Interviewer: The target is a tail protein known from metagenomes, and the sequence shown may be only one domain of it. The binder is a nanobody.

Target sequence: MPGETDQVKWRGVRPIYGIRGVWPAIDAVRVEAWKSAVGVAIETIYTVPANKKLFIASCFISSRLSANAACYGQVIVTDSGAVVKVYPYIHEYEIAGQMATGMYYMPALEAEAGWLVKVKSSHADLIATGIIHGWLEDA

Starting nanobody: QVQLQESGGGLVEAGGSLRLSCLGSGLTPNTFAMGWFRQAPGKEREFVASIILRNGSTNYADSVKGRFTISRDNAKNTVYLQMSSLKPEDTAVYYCAGDPLYSPFVWGQGTQVTVSS

Every structure and every verdict on binding here is computed from a modelled interface, not measured.

Interviewer: The first step is Ser103 to Thr, in the binder's CDR3 loop. Is this variant predicted to be the better binder?

Designer: No, predicted worse. Residues are numbered straight along the chain, so 103 is simply the 103rd residue. The model finds no placement it trusts for the starting nanobody, and none for the Thr variant either. With no reliable contacts on either side, the structures can't say why a small extra methyl group should cost anything. The template keeps Ser103.

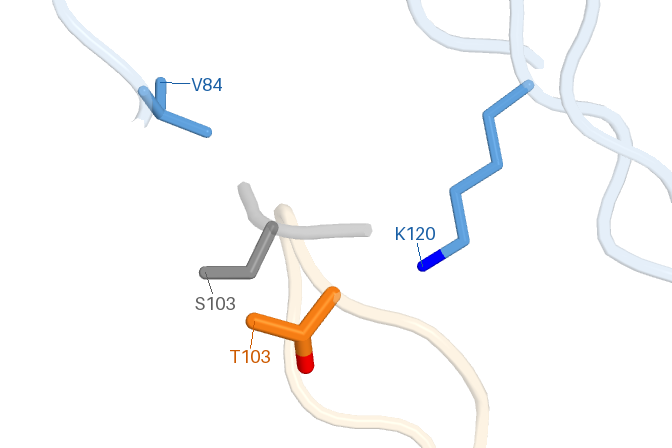
Ser103 to Thr, with the old side chain in gray, the new one in orange, and target residues Val84 and Lys120 in blue. Throughout, dashed lines are the polar contacts of just the one model drawn; the description keeps to bonds found in a majority of the models.

Interviewer: The next step moves to CDR2, with Asn59 to Lys. Is predicted binding to the target enhanced by this variant?

Designer: Yes, enhanced. The template had no dependable pose, so Asn59 had no contacts we could read. With Lys59 a confident pose appears. The new side chain lies against His123 and Ala124 in a loop of the target and forms a salt bridge with the target's Asp125. The likely reason is charge: lysine is positive and can pair with that aspartate, while asparagine is neutral. Lys59 joins the template.

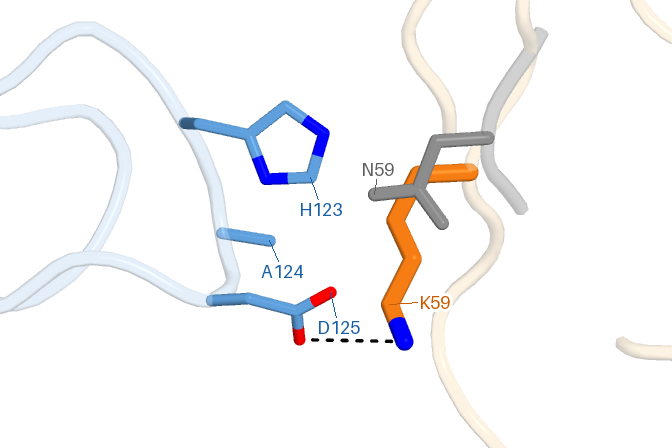
Asn59 to Lys, shown with target residues His123, Ala124 and Asp125.

Interviewer: Now back to CDR3, for Phe105 to Glu. If we swap it in, does the model show the binder holding onto the target any differently?

Designer: Yes, it loses hold, and by a large margin in the prediction. In the template, Phe105 nestles against the target's Val40, Ala41 and Ile42, and also touches Lys120. With Glu105 the confident pose disappears. That surface is mostly greasy, so a charged side chain is probably a poor replacement for an aromatic ring, even with a lysine close by. Phe105 stays.

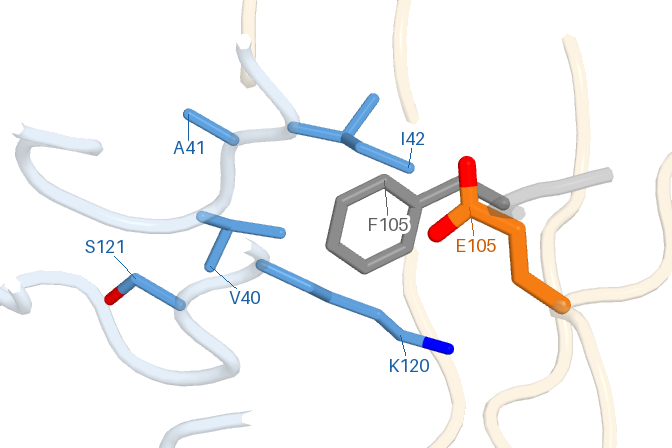
Phe105 to Glu, shown with target residues Val40, Ala41, Ile42, Lys120 and Ser121.

Interviewer: The next step is Asp99 to Trp, near the start of the same loop. Is this variant predicted to be the better binder?

Designer: No, predicted far worse. Asp99 does several jobs in the template: it hydrogen-bonds to the target's Tyr72, rests against that same residue, and makes a salt bridge with Lys120. The Trp variant has no trustworthy pose. Tryptophan is bulky and uncharged, so it can't replace the salt bridge, which is probably a good part of the loss. The template keeps Asp99.

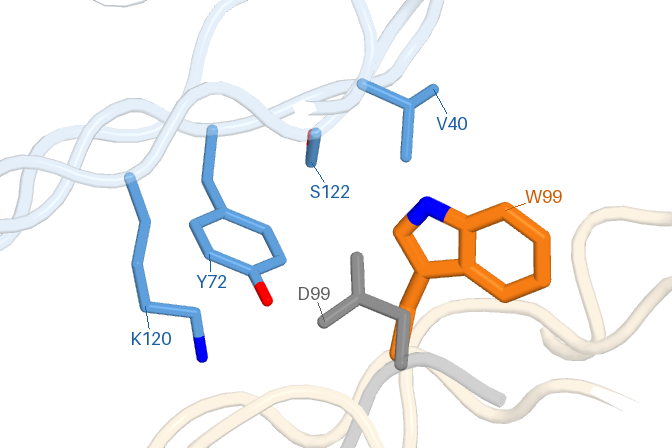
Asp99 to Trp, shown with target residues Val40, Tyr72, Lys120 and Ser122.

Interviewer: Next comes Pro104 to Glu, right beside Phe105. Is predicted binding to the target enhanced here?

Designer: Yes, enhanced, and by a large step. Pro104 sits against two of the target's strand residues, Ile42 and Ile76. Glu104 gives up those contacts, touches Thr78 and Ala82 instead, and forms a salt bridge with the target's Lys118. The inference is that pairing opposite charges is worth more at this spot than proline's modest greasy contact. Glu104 goes into the template alongside Lys59.

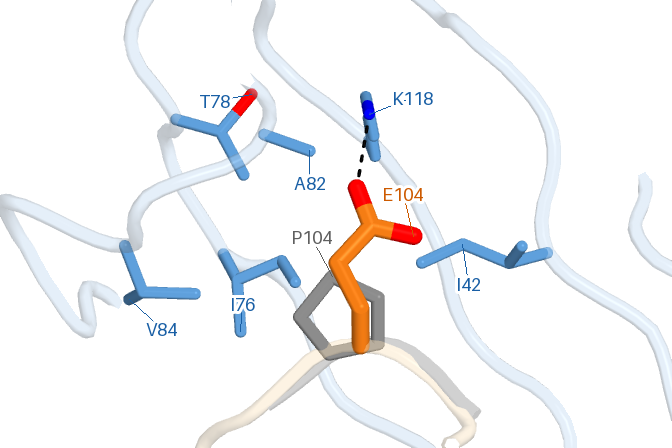
Pro104 to Glu, shown with target residues Ile42, Ile76, Thr78, Ala82, Val84 and Lys118.

Interviewer: In CDR2 again, the substitution is Ile52 to Phe. Does the modelled binder hold on any differently with it?

Designer: Yes, it loses some hold, by prediction. Ile52 rests on the target's Ala70. Phe52 leaves that contact and leans on His123 instead. Elsewhere the binder's Arg54 gains a salt bridge with the target's Glu92, yet the overall prediction still falls. Perhaps the larger ring simply doesn't fit where isoleucine did. Ile52 remains.

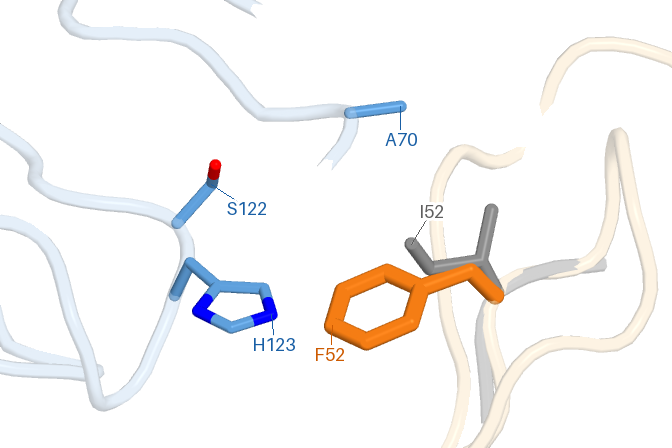
Ile52 to Phe, shown with target residues Ala70, Ser122 and His123.

Interviewer: Position 105 comes up again, this time as Phe105 to Ser. Is this variant predicted to be the better binder?

Designer: No, predicted far worse. The template's Phe105 still covers Val40, Ala41, Ile42 and Lys120 on the target, and with Ser105 the confident pose is gone. Serine is small and polar, so it probably can't fill the space or offer the greasy surface that phenylalanine does. The template is unchanged.

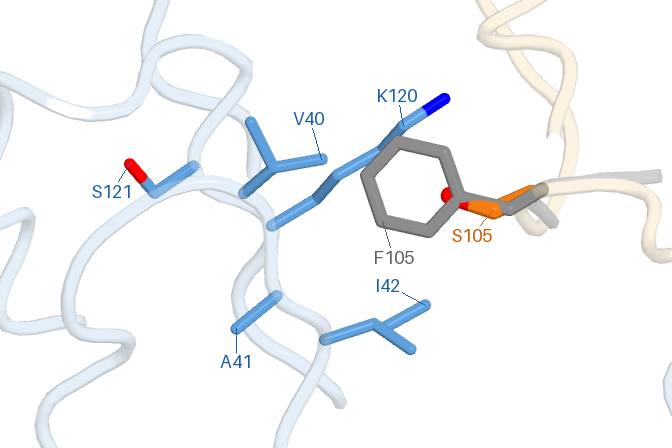
Phe105 to Ser, shown with target residues Val40, Ala41, Ile42, Lys120 and Ser121.

Interviewer: The next step is Leu101 to Pro, in the middle of CDR3. Is predicted binding to the target enhanced by it?

Designer: Yes, enhanced. The listed contact doesn't change, though: Leu101 packs against the target's Tyr72, and so does Pro101. The contacts therefore don't account for the gain. One possibility is that proline, which restricts the backbone, helps hold the loop in a shape that suits binding, but that is a guess. Pro101 joins Lys59 and Glu104 in the template.

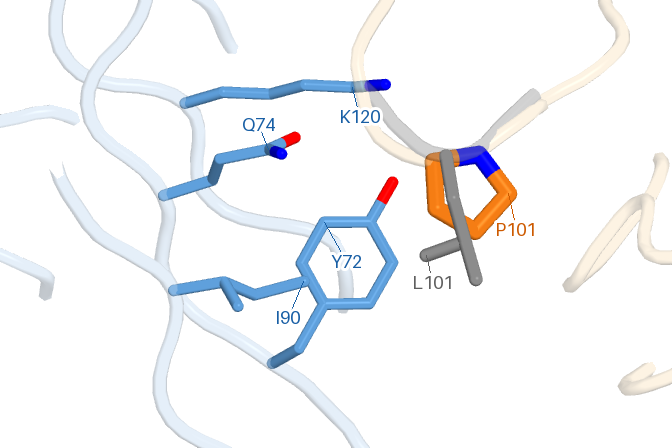
Leu101 to Pro, shown with target residues Tyr72, Gln74, Ile90 and Lys120.

Interviewer: Now Asn55 to Tyr, in CDR2. If we swap it in, does the prediction show any change in hold?

Designer: Not really; it comes out about the same. Asn55 has no steady contact with the target. Tyr55 does reach one, settling against Ala70, but that brings no predicted benefit. Alanine offers only a small surface, so the extra touch may be worth little. The template keeps Asn55.

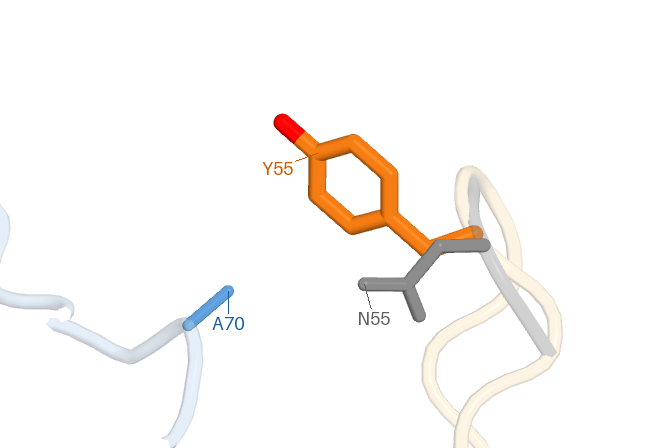
Asn55 to Tyr, shown with target residue Ala70.

Interviewer: The substitution now is Phe105 to Trp, one aromatic for another. Is this variant predicted to be the better binder?

Designer: No, predicted far worse. Phe105 has the same neighbours as before, Val40, Ala41, Ile42 and Lys120, and the Trp variant has no pose the model trusts. Tryptophan is aromatic and largely greasy, so chemical character alone doesn't explain the drop. Its extra size is the likelier problem. Phe105 stays.

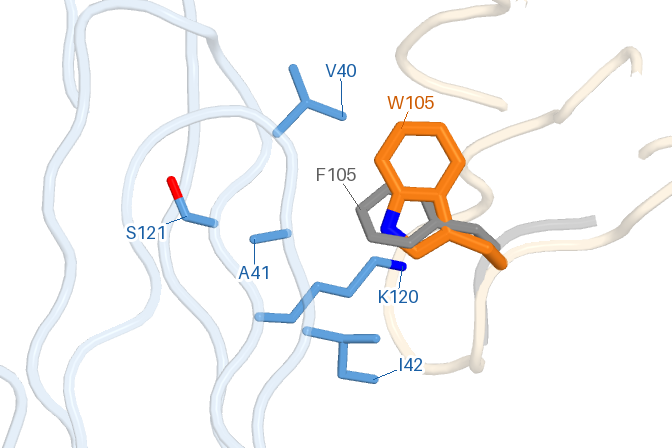
Phe105 to Trp, shown with target residues Val40, Ala41, Ile42, Lys120 and Ser121.

Interviewer: We return to position 103 with Ser103 to Asp. Is predicted binding to the target enhanced?

Designer: Yes, enhanced. With a confident pose in hand, we can now see what residue 103 does: its backbone hydrogen-bonds to the target's Lys120. That bond is the same with Ser or Asp, so the contacts don't explain the improvement. Aspartate does bring a negative charge to a region where the target has lysines, and a general attraction may help, although no salt bridge from Asp103 is seen. Asp103 enters the template.

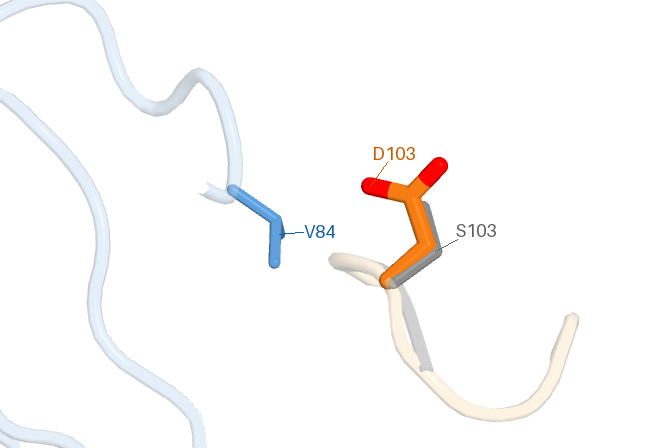
Ser103 to Asp, shown with target residue Val84.

Interviewer: Next is Phe105 to Leu, which stays greasy but drops the ring. Does the modelled binder hold on any differently?

Designer: Yes, it loses hold, and heavily, according to the prediction. Leu105 keeps contact with the target's Val40, Ala41 and Lys120 but no longer touches Ile42. The binder's framework residue Phe47 also loses its contact with Val40. Leucine is smaller and has no flat ring, so it probably covers this patch less completely. The template holds on to Phe105.

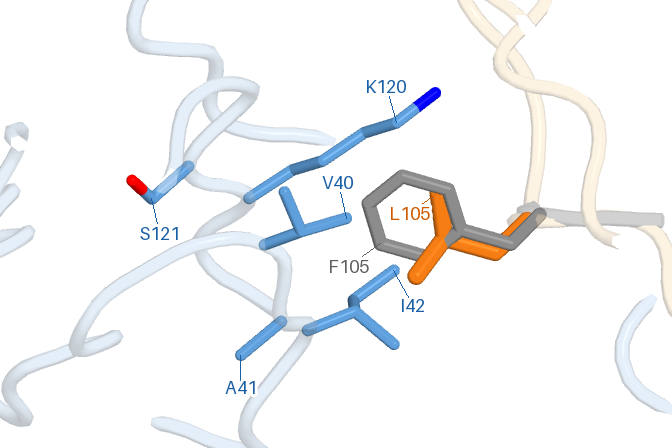
Phe105 to Leu, shown with target residues Val40, Ala41, Ile42, Lys120 and Ser121.

Interviewer: The next step is Tyr102 to Trp, also in CDR3. Is this variant predicted to be the better binder?

Designer: No, predicted comparable. Tyr102 hydrogen-bonds to the target's Gln74 through its backbone, while its side chain rests on Tyr87 and Ile90. Trp102 keeps all of that and spreads further, onto Gln74, Ile76 and Tyr89. The wider contact earns nothing in the prediction, and the structures don't show why. Both residues are large aromatics, so the position may already be well served. Tyr102 is retained.

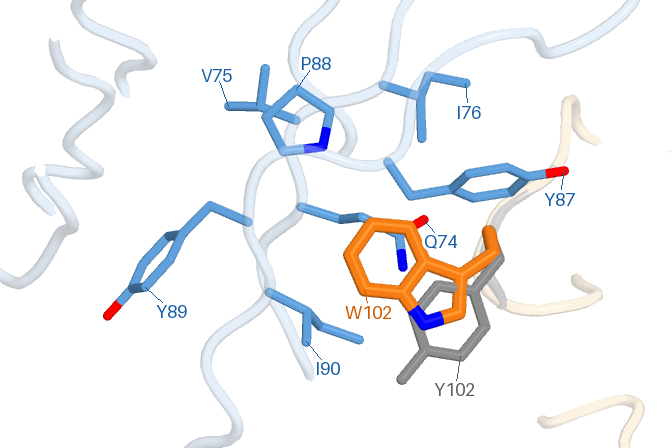
Tyr102 to Trp, shown with target residues Gln74, Val75, Ile76, Tyr87, Pro88, Tyr89 and Ile90.

Interviewer: Now Phe105 to Val. Is predicted binding to the target enhanced by this one?

Designer: No, strongly diminished. Phe105's contacts with the target's Val40, Ala41, Ile42 and Lys120 can no longer be relied on, because the Val variant has no confident pose. Valine is greasy but much smaller than phenylalanine, so it likely leaves part of the patch uncovered. No change to the template.

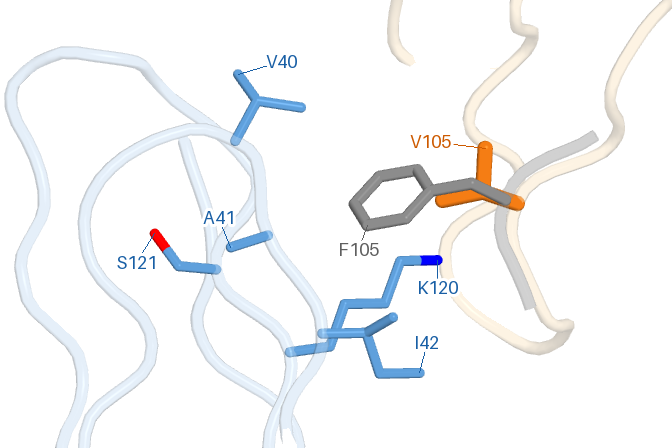
Phe105 to Val, shown with target residues Val40, Ala41, Ile42, Lys120 and Ser121.

Interviewer: The next substitution is Asp103 to Thr. If we swap it in, does the prediction show a different hold?

Designer: Yes, it loses some hold. The backbone hydrogen bond to the target's Lys120 survives, so once more the listed contacts don't separate the two. What goes is the negative charge, which fits the idea that charge helps here without proving it. Asp103 stays in the template.

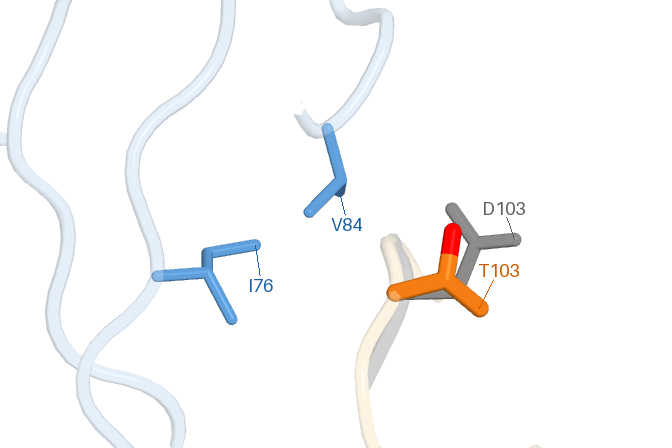
Asp103 to Thr, shown with target residues Ile76 and Val84.

Interviewer: Position 104 gets another look, with Glu104 to Tyr. Is this variant predicted to be the better binder?

Designer: No, predicted worse, even though it touches more. Glu104 packs on the target's Ala82 and makes the salt bridge with Lys118. Tyr104 reaches Ile42, Thr78, Ala82 and Lys118 and adds a hydrogen bond to Thr78, while the binder's Phe32 picks up Ala70. But tyrosine has no negative charge to pair with Lys118, and losing that pairing probably outweighs the added contact. Glu104 remains.

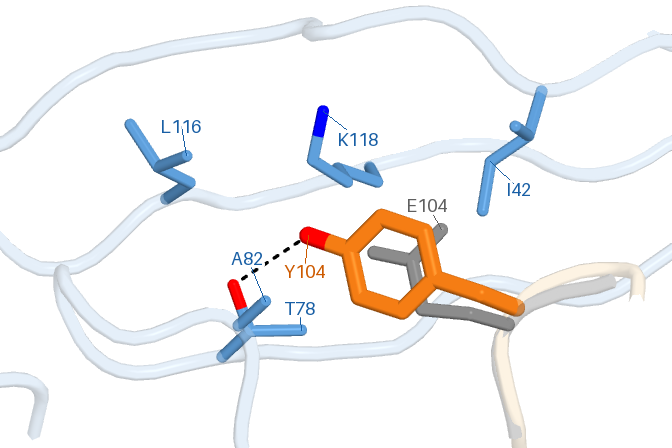
Glu104 to Tyr, shown with target residues Ile42, Thr78, Ala82, Leu116 and Lys118.

Interviewer: And Asp99 to His? Is predicted binding to the target enhanced?

Designer: No, greatly diminished. Asp99 still has its hydrogen bond and packing with the target's Tyr72 and its salt bridge with Lys120. The His variant has no pose the model trusts. Histidine is polar but carries no negative charge, so it can't stand in for aspartate opposite a lysine. The template keeps Asp99.

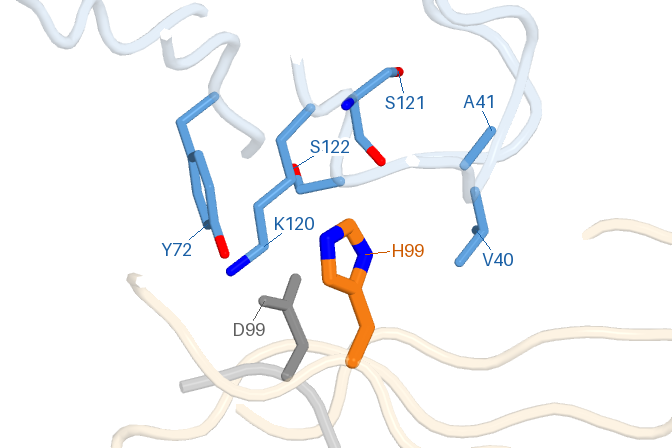
Asp99 to His, shown with target residues Val40, Ala41, Tyr72, Lys120, Ser121 and Ser122.

Interviewer: Where does that leave the design?

Designer: The best one carries four substitutions: Asn59 to Lys, Leu101 to Pro, Ser103 to Asp and Pro104 to Glu. It is predicted to bind far better than the starting nanobody, with a confident modelled interface.

Final design: QVQLQESGGGLVEAGGSLRLSCLGSGLTPNTFAMGWFRQAPGKEREFVASIILRNGSTKYADSVKGRFTISRDNAKNTVYLQMSSLKPEDTAVYYCAGDPPYDEFVWGQGTQVTVSS

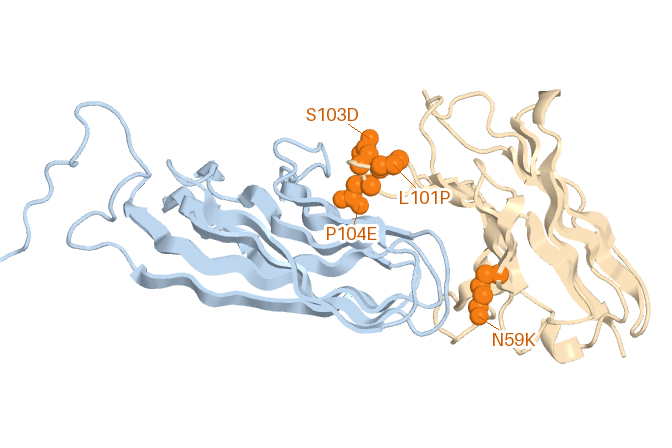
The whole final complex, with the target in pale blue, the binder in pale orange, and the side chains that differ from the start as orange spheres.

Interviewer: So what does this target want from a binder?

Designer: The predictions favor a CDR3 that combines one well-fitted aromatic with negative charge. Position 105 wants phenylalanine, set against the target's Val40, Ala41, Ile42 and Lys120. Glu, Ser, Trp, Leu and Val all fall far behind, so avoid charge, small side chains and extra bulk there.

The target's lysines favor acidic partners. Keep Asp at 99 for Lys120 and Tyr72; both Trp and His are predicted to be far worse. Use Glu at 104 for Lys118, where it is favored over both Pro and Tyr. Asp at 103 is also favored over Ser and Thr, though the contacts don't show why. Across the interface the charges reverse, and Lys59 suits the target's Asp125.

Pro101 is preferred to Leu, for reasons that stay uncertain. Tyr102 can become Trp with little change, and Ile52 is better left alone than enlarged to Phe. The broader lesson is that more contact isn't automatically better: Tyr at 55, Trp at 102 and Tyr at 104 all add contacts without any predicted gain. Matching charge and fit matters more in these models, and only an experiment can show whether the design really binds.